# Designing a nanobody against an OB-fold protein from Luteitalea

A protein surface that mixes oily and polar groups poses a chemical problem. A binder gains by shielding the nonpolar side chains from water, but it pays for any polar group that it buries without a partner. The target here, an OB-fold nucleic acid binding domain protein from Luteitalea, presents such a mixture on its strands and loops. The binder is a nanobody, whose three variable loops, CDR1 to CDR3, sit on a conserved framework.

Target sequence: MSRYSRPVLAVLLALGLAGCAMRAKTIADIRNDPGHYDHRQVEVTGRVTSAYSIPLVPYGLYKIDDGSAEITVLSQQRGTPSKGALVKVRGDVRQVANFGVTSVGLHIEEKDRDIVRR

Starting nanobody: QVQLQESGGGLVQAGGSLRLSCAASGSGFDIDFVGWYRQAPGKQRELVAVIFEFIIYYADSVKGRFTISRDNAKNTVYLQMDSLRPEDTAVYYCNAAFADDPDYYYWGQGTQVTVSS

Predicted starting complex, target first:
């Protein structure tokens, strides 16, 4: 009974995950090259400039600004961070093409967030 | 003083279309968030659609038939309702929040939509 060595497989997986998950440096990087980031997981840190809990459903919308640009975050979990909070957001970048009179803009679908306190 | 006015409701045959409007007046505040909700007799009010900047959400029951859109110059949000069915019969309400007062949500008075067989 033989298999690949687990240490070799683990190294390859770590390199692959690091290469996929970490490459946006700023929100402006995402906005300036949205096709590169589309469907990619990113991690960004920014200050909440607006936040809205959608009435009667456990979803929310908020914007964060990291000094370079602002981006909208869609939360599909309960609650939003408060306006003024500094948050680290991990999530998937989504971009939907415009059609008709309706468009869906560039945003992050939140997977996780951490409130950054200093 | 801020007021929300809904319009565009009425009676329509199944398969028909209506366009609802939600207009804000009475202040210099810009609408930042709008949700359309509906309430049929004896039912709980339910979310239909949301627009926040360019982000749009639809309830599964209306996806592909309803379209939410925004005219920022008129501070007005629209709900285009196509392929209407009798089960879409309800009072439709807009709910809005403004950029300068994000903790307060305003409700319109509602507009009746009735879809006949």
């Amino acid at each position: 009974m033989s298999r690949y060595s687990r240490p070799v497989l683990a190294v390859l997986l770590a390199l692959g995950l690091a290469g996929c998950a970490m490459r946006a440096k700023t929100i402006a990087d995402i906005r300036n090259d949205p096709g590169h980031y589309d469907h990619r997981q990113v991690e960004v840190t920014g200050r909440v400039t607006s936040a809205y809990s959608i009435p009667l459903v456990p979803y929310g919308l908020y914007k964060i600004d990291d000094g370079s640009a602002e981006i909208t975050v869609l939360s599909q979990q309960r609650g939003t961070p408060s306006k003024g909070a500094l948050v680290k957001v991990r999530g998937d970048v989504r971009q939907v093409a415009n059609f008709g009179v309706t468009s869906v803009g560039l945003h992050i679908e939140e997977k996780d967030r951490d409130i950054v306190r200093r | 003083q801020v007021q929300l006015q809904e319009s565009g409701g009425g009676l329509v045959q199944a398969g028909g279309s209506l366009r609802l409007s939600c207009a804000a007046s009475g202040s210099g505040f810009d609408i930042d968030f709008v949700g359309w909700y509906r309430q049929a007799p004896g039912k709980q009010r339910e979310l239909v659609a949301v627009i926040f900047e360019f982000i749009i959400y639809y309830a599964d029951s209306v996806k592909g038939r309803f379209t939410i859109s925004r005219d920022n110059a008129k501070n007005t949000v629209y709900l285009q309702m196509d392929s209407l069915r009798p089960e879409d019969t309800a009072v439709y309400y807009c709910n809005a929040a403004f950029a300068d007062d994000p903790d307060y949500y305003y409700w319109g008075q509602g507009t009746q939509v009735t879809v006949s067989s």

All structures and binding changes described here come from computer prediction rather than laboratory measurement. Residues are numbered sequentially along each chain, not by an antibody scheme. Substitutions are always in the nanobody, and each mutant is compared with the parent sequence, meaning the best design so far.

## 1. Glu53Asp

Glu53Asp gives a much better predicted binder. In CDR2, Glu53 packs against target Lys63 and forms a salt bridge with it. Aspartate, one methylene shorter, keeps both interactions and adds a hydrogen bond to target Thr72. The nanobody also shifts, bringing its Phe54 against target Thr72 and Gly105, and its Ile56 against target Leu61. The gain may owe as much to this repositioning as to the hydrogen bond. The mutant becomes the parent sequence.

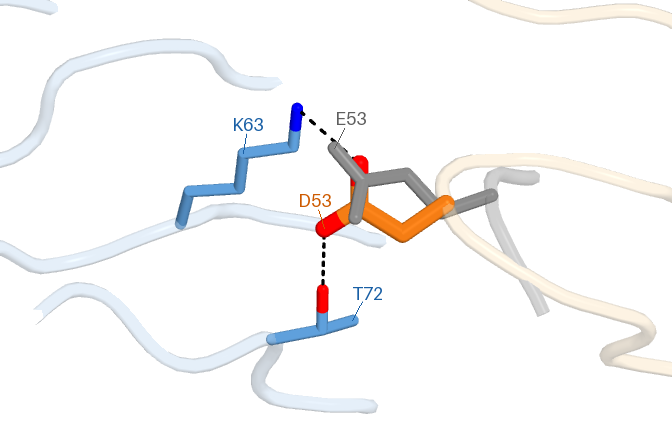
Glu53Asp beside target Lys63 and Thr72, with the old side chain in gray, the new one in orange and target residues in blue. Only one of the repeated predictions is pictured each time, with dashes for its possible hydrogen bonds; the text goes by what most predictions agree on, which may be fewer bonds.

## 2. Phe33Val + Phe54His + Pro102Tyr

With Phe33Val + Phe54His + Pro102Tyr, predicted affinity falls. Phe33 in CDR1 spans target Tyr52, Ile54, Pro55 and Leu61, whereas valine reaches only Tyr52. Histidine at CDR2 position 54 keeps target Gly105 but loses Thr72, Leu106 and His107. In CDR3, position 102 trades target Tyr52 for Ser50 and Ala51, and the nanobody's Asp32 also loses its hold on Tyr52. Reduced nonpolar packing is a plausible cause, though no single substitution can be blamed. The parent sequence is retained.

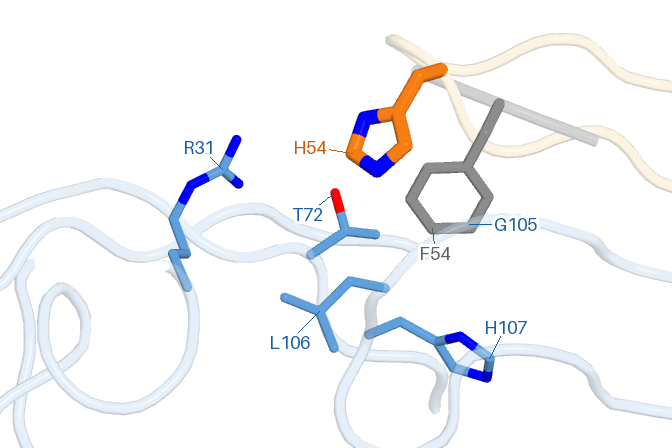
Phe54His with target Thr72, Gly105, Leu106 and His107.

## 3. Tyr57Ile + Phe98Met

Tyr57Ile + Phe98Met raises predicted affinity substantially. In the parent sequence, Tyr57 of CDR2 has no stable contact with the target. Isoleucine, compact and branched, settles against target Leu61, Val101 and Ser103, a largely nonpolar patch. CDR3 position 98 only grazes target Tyr52 as either phenylalanine or methionine. The contacts therefore point to Ile57, although the two substitutions are not tested separately. Both are carried forward.

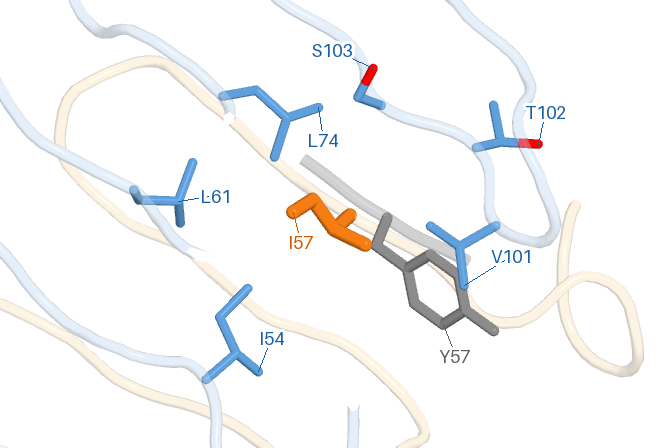
Tyr57Ile among target Leu61, Leu74, Val101 and Ser103.

## 4. Gly28Ser

One would expect the Gly28Ser mutant to bind about as tightly as the parent sequence. Neither glycine nor serine at this CDR1 position makes lasting contact with the target, so the added hydroxyl has no evident partner there. Gly28 stays.

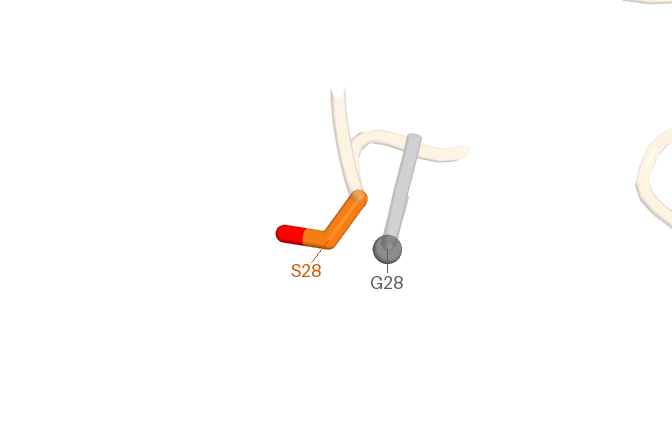
Gly28Ser, with no target residue near enough to be drawn.

## 5. Phe29Ser + Ile55Leu + Ile56Lys

Phe29Ser + Ile55Leu + Ile56Lys strengthens the modelled interaction. CDR1 position 29 is out of contact before and after. In CDR2, Leu55 keeps isoleucine's packing on target Thr72, Gly105 and His107 but loses Leu106. Lys56 preserves a hydrogen bond to target Val104, which joins the two backbones and needs no particular side chain. Elsewhere, the nanobody's Phe33 regains target Leu61 and its Val50 meets target Ile54. These small adjustments do not clearly explain the improvement. All three substitutions enter the parent sequence.

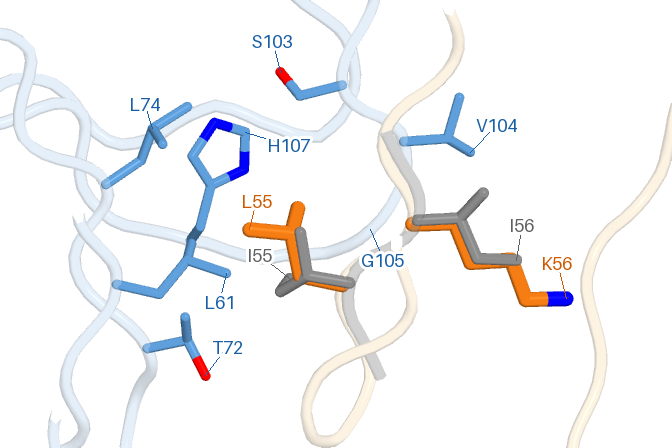
Ile55Leu + Ile56Lys near target Thr72, Val104, Gly105 and His107.

## 6. Ala99Trp

Following Ala99Trp, predicted binding is essentially unaltered. Ala99 in CDR3 brushes target Tyr52 and Lys83, while tryptophan packs on target Ser50. A small polar residue offers an indole ring little oily surface to bury, which may be why the extra bulk brings no benefit. Ala99 is kept.

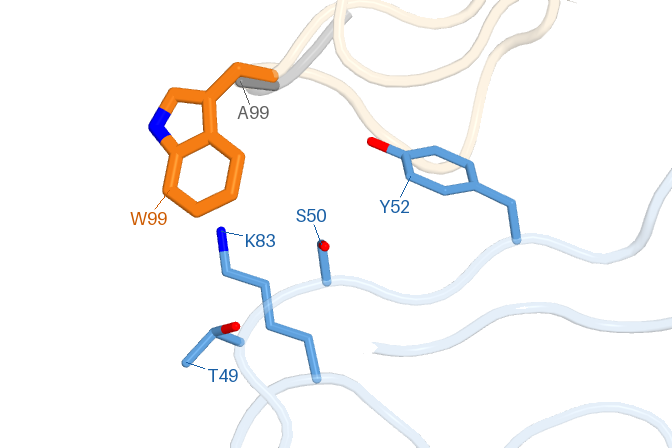
Ala99Trp with target Ser50, Tyr52 and Lys83.

## 7. Phe33Gly + Leu55Gly + Lys56Ile

Phe33Gly + Leu55Gly + Lys56Ile makes a much worse predicted binder. The glycines remove two hydrophobic side chains, one from the patch around target Tyr52 and Pro55, the other from target Thr72, Gly105 and His107. The nanobody shifts, and position 56 loses its backbone bond to target Val104. Stripping two packing sites at once probably accounts for the damage, and glycine may also loosen the loops. The parent sequence stands.

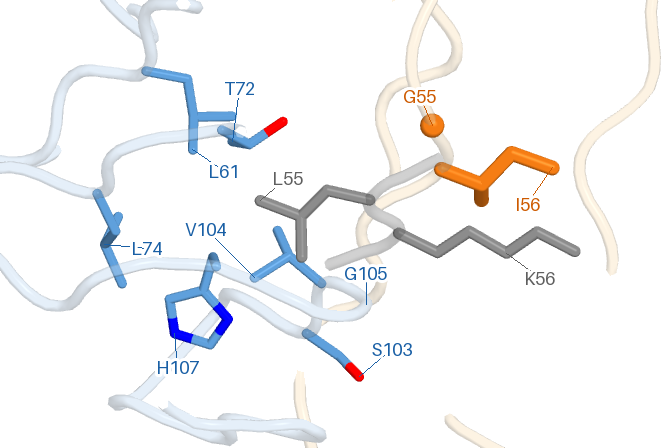
Leu55Gly + Lys56Ile near target Thr72, Val104, Gly105 and His107.

## 8. Phe52Ile + Leu55Ala + Lys56Ile

When Phe52Ile + Leu55Ala + Lys56Ile is introduced, predicted affinity falls sharply. The Phe52 ring in CDR2 lies across target Ser50, Tyr52, Leu61, Tyr62, Lys63 and Thr72, of which isoleucine retains only Tyr52 and Leu61. Ala55 gives up leucine's packing, and the backbone bond from position 56 moves from target Val104 to Ser103. The nanobody's Phe54 picks up contacts with target Tyr52, Leu61 and Lys63, apparently without making up the loss. None of the substitutions is kept.

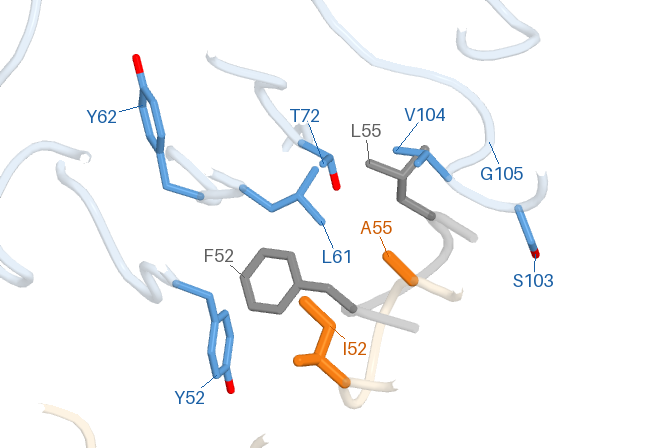
Phe52Ile + Leu55Ala with target Tyr52, Leu61, Tyr62 and Thr72.

## 9. Phe33Tyr

Phe33Tyr keeps predicted affinity about where it is. Tyrosine covers the same target residues as phenylalanine: Tyr52, Ile54, Pro55 and Leu61. The shared ring seems to do the work, and the hydroxyl is tolerated without forming a hydrogen bond to the target. Phe33 remains.

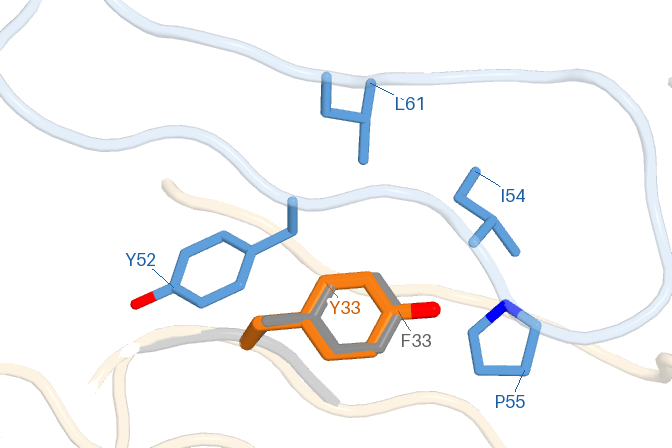
Phe33Tyr against target Tyr52, Ile54, Pro55 and Leu61.

## 10. Ile57Leu

The Ile57Leu mutant is expected to bind roughly as tightly as the parent sequence. Leucine still packs on target Ser103 but loses isoleucine's steady contacts with Leu61 and Val101. Those particular contacts thus appear dispensable when a side chain of the same size and nonpolar character occupies the position. Ile57 is retained.

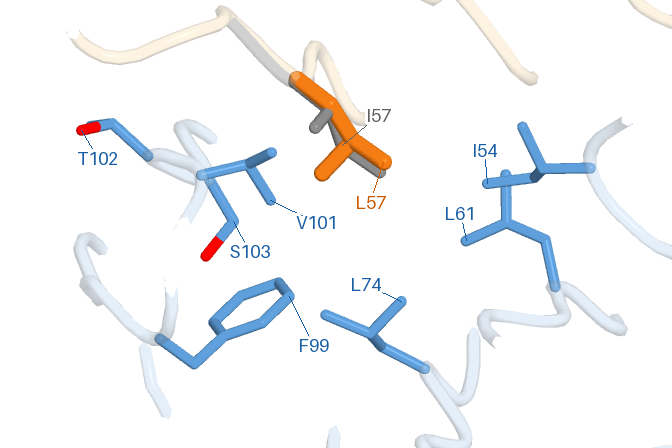
Ile57Leu near target Leu61, Val101 and Ser103.

## 11. Phe52Leu + Leu55Asp + Tyr105Gly

Phe52Leu + Leu55Asp + Tyr105Gly weakens the modelled interaction. Leu52 covers less than the ring does, missing target Ser50, Tyr62 and Thr72. Asp55 hydrogen-bonds to target Thr72 but leaves Gly105 and His107. In CDR3, glycine abolishes both the packing of Tyr105 on target Tyr52 and Pro55 and its hydrogen bond to the backbone of target Ser53. The new polar contact seems poor compensation for these combined losses, and the parent sequence is unchanged.

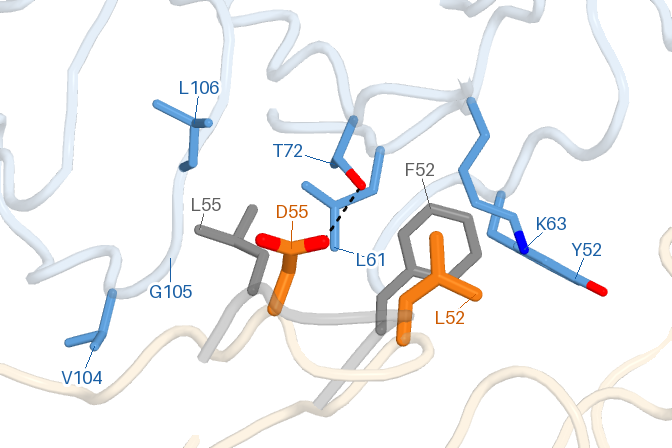
Phe52Leu + Leu55Asp with target Tyr52, Leu61, Lys63, Thr72 and Gly105.

## 12. Ile57His

Following Ile57His, predicted binding is greatly reduced. Histidine keeps target Val101, loses Leu61, reaches Tyr59 and forms a hydrogen bond to Ser103. Meanwhile Asp60, in the nanobody framework, loses its hydrogen bonds to target Asn98 and Thr102. Taken with the tyrosine, isoleucine and leucine variants, this suggests that position 57 suits an aliphatic side chain better than a ring bearing polar atoms. The mutant is discarded.

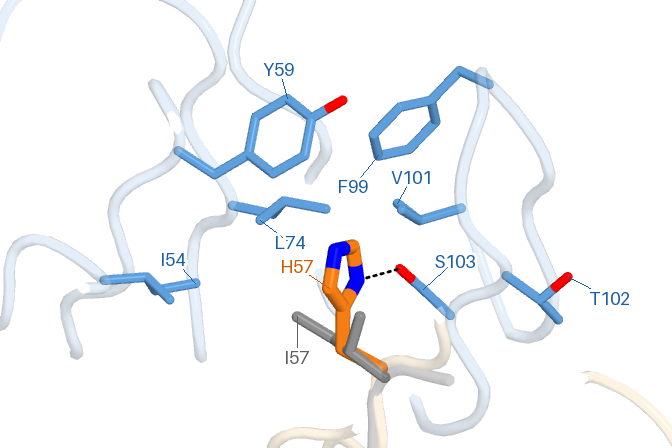
Ile57His with target Tyr59, Val101, Thr102 and Ser103.

## 13. Asp32Leu + Tyr105Leu

Asp32Leu + Tyr105Leu yields a worse predicted binder. Asp32 in CDR1 packs on target Tyr52 and hydrogen-bonds to it, whereas leucine merely skims target Ser50. Leu105 keeps target Tyr52 but loses Pro55 and the bond to the Ser53 backbone. Each substitution removes a polar group that has a partner, so either or both may be responsible. Neither is adopted.

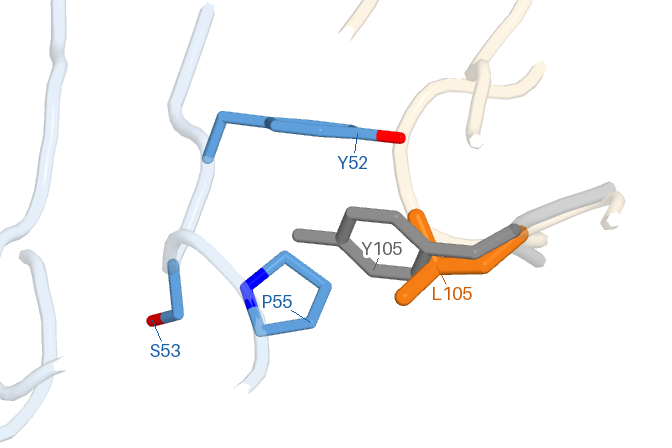
Tyr105Leu beside target Tyr52, Ser53 and Pro55.

## 14. Phe52Ile + Lys56Ile

With Phe52Ile + Lys56Ile, computed affinity falls. Ile52 touches target Tyr52, Leu61 and Lys63 but no longer Ser50, Tyr62 or Thr72. Ile56 keeps the backbone bond to target Val104, making the lost ring the likelier cause. Mutant 8 differs only in also carrying Leu55Ala and fares worse still, which suggests that Leu55 makes a contribution of its own. The parent sequence is kept.

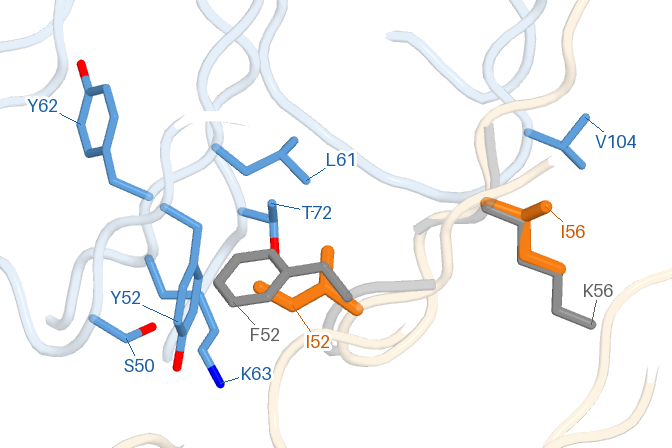
Phe52Ile + Lys56Ile with target Tyr52, Leu61, Tyr62, Lys63 and Val104.

## 15. Leu55His + Tyr58Trp

Leu55His + Tyr58Trp lowers predicted affinity. His55 keeps leucine's contacts and adds packing on target Val104 and a hydrogen bond to target Ser103. Trp58 in CDR2, like tyrosine, packs on Val104 and bonds backbone to backbone with target Thr102. The nanobody's Phe33 loses target Leu61, but the contacts offer no clear explanation. Burying a polar imidazole may be costly, or the larger indole may fit poorly. Both substitutions are set aside.

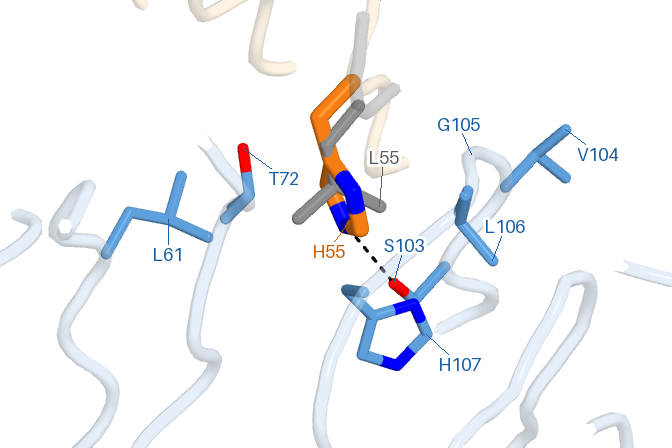
Leu55His among target Thr72, Ser103, Val104, Gly105 and His107.

## 16. Lys56Ile + Ile57Leu

One would expect Lys56Ile + Ile57Leu to bind about as tightly as the parent sequence. The backbone bond to target Val104 survives, and Leu57 packs on target Leu74 and Ser103, giving up Leu61 and Val101. Since Ile57Leu alone is also neutral, Lys56Ile appears to matter little, so the losses in mutants 7, 8 and 14 probably arise from their other substitutions. The parent sequence stays.

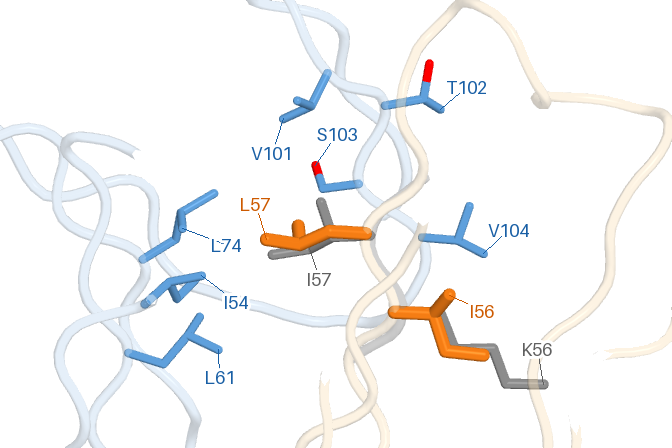
Lys56Ile + Ile57Leu near target Leu61, Leu74, Ser103 and Val104.

## The final design

The best design is mutant 5, which carries Phe29Ser, Glu53Asp, Ile55Leu, Ile56Lys, Tyr57Ile and Phe98Met. It is predicted to bind far better than the starting nanobody, and its interface is modelled with confidence.

Final nanobody: QVQLQESGGGLVQAGGSLRLSCAASGSGSDIDFVGWYRQAPGKQRELVAVIFDFLKIYADSVKGRFTISRDNAKNTVYLQMDSLRPEDTAVYYCNAAMADDPDYYYWGQGTQVTVSS

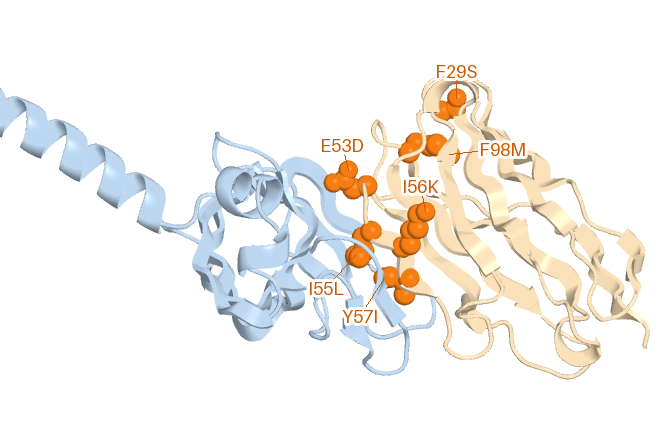
The final complex, with the target in pale blue, the nanobody in pale orange and side chains that differ from the start as orange spheres.

## What the target asks of a binder

Around target Tyr52, Pro55 and Leu61, the predictions favor aromatic side chains on the nanobody: phenylalanine or tyrosine at 33, phenylalanine at 52 and tyrosine at 105, with Asp32 supplying a hydrogen bond. Much of this evidence comes from combined substitutions. Framework residues Tyr37, Arg45 and Leu47, never varied here, cover the target loop from Ile54 to Val57.

Along CDR2, they favor aspartate over glutamate at 53, beside target Lys63, although its salt bridge and hydrogen bond do not persist in the final model. Position 55 does best with a sizeable aliphatic residue such as leucine, and 57 with isoleucine or leucine. Position 56 accepts lysine or isoleucine, and its backbone and that of 58 pair with target Val104 and Thr102.

The predictions offer nothing for added bulk at 28 or 99. They argue against shrinking the side chains at 33, 52, 55 and 105, and against placing polar residues at 55 or 57, even when these form a new hydrogen bond.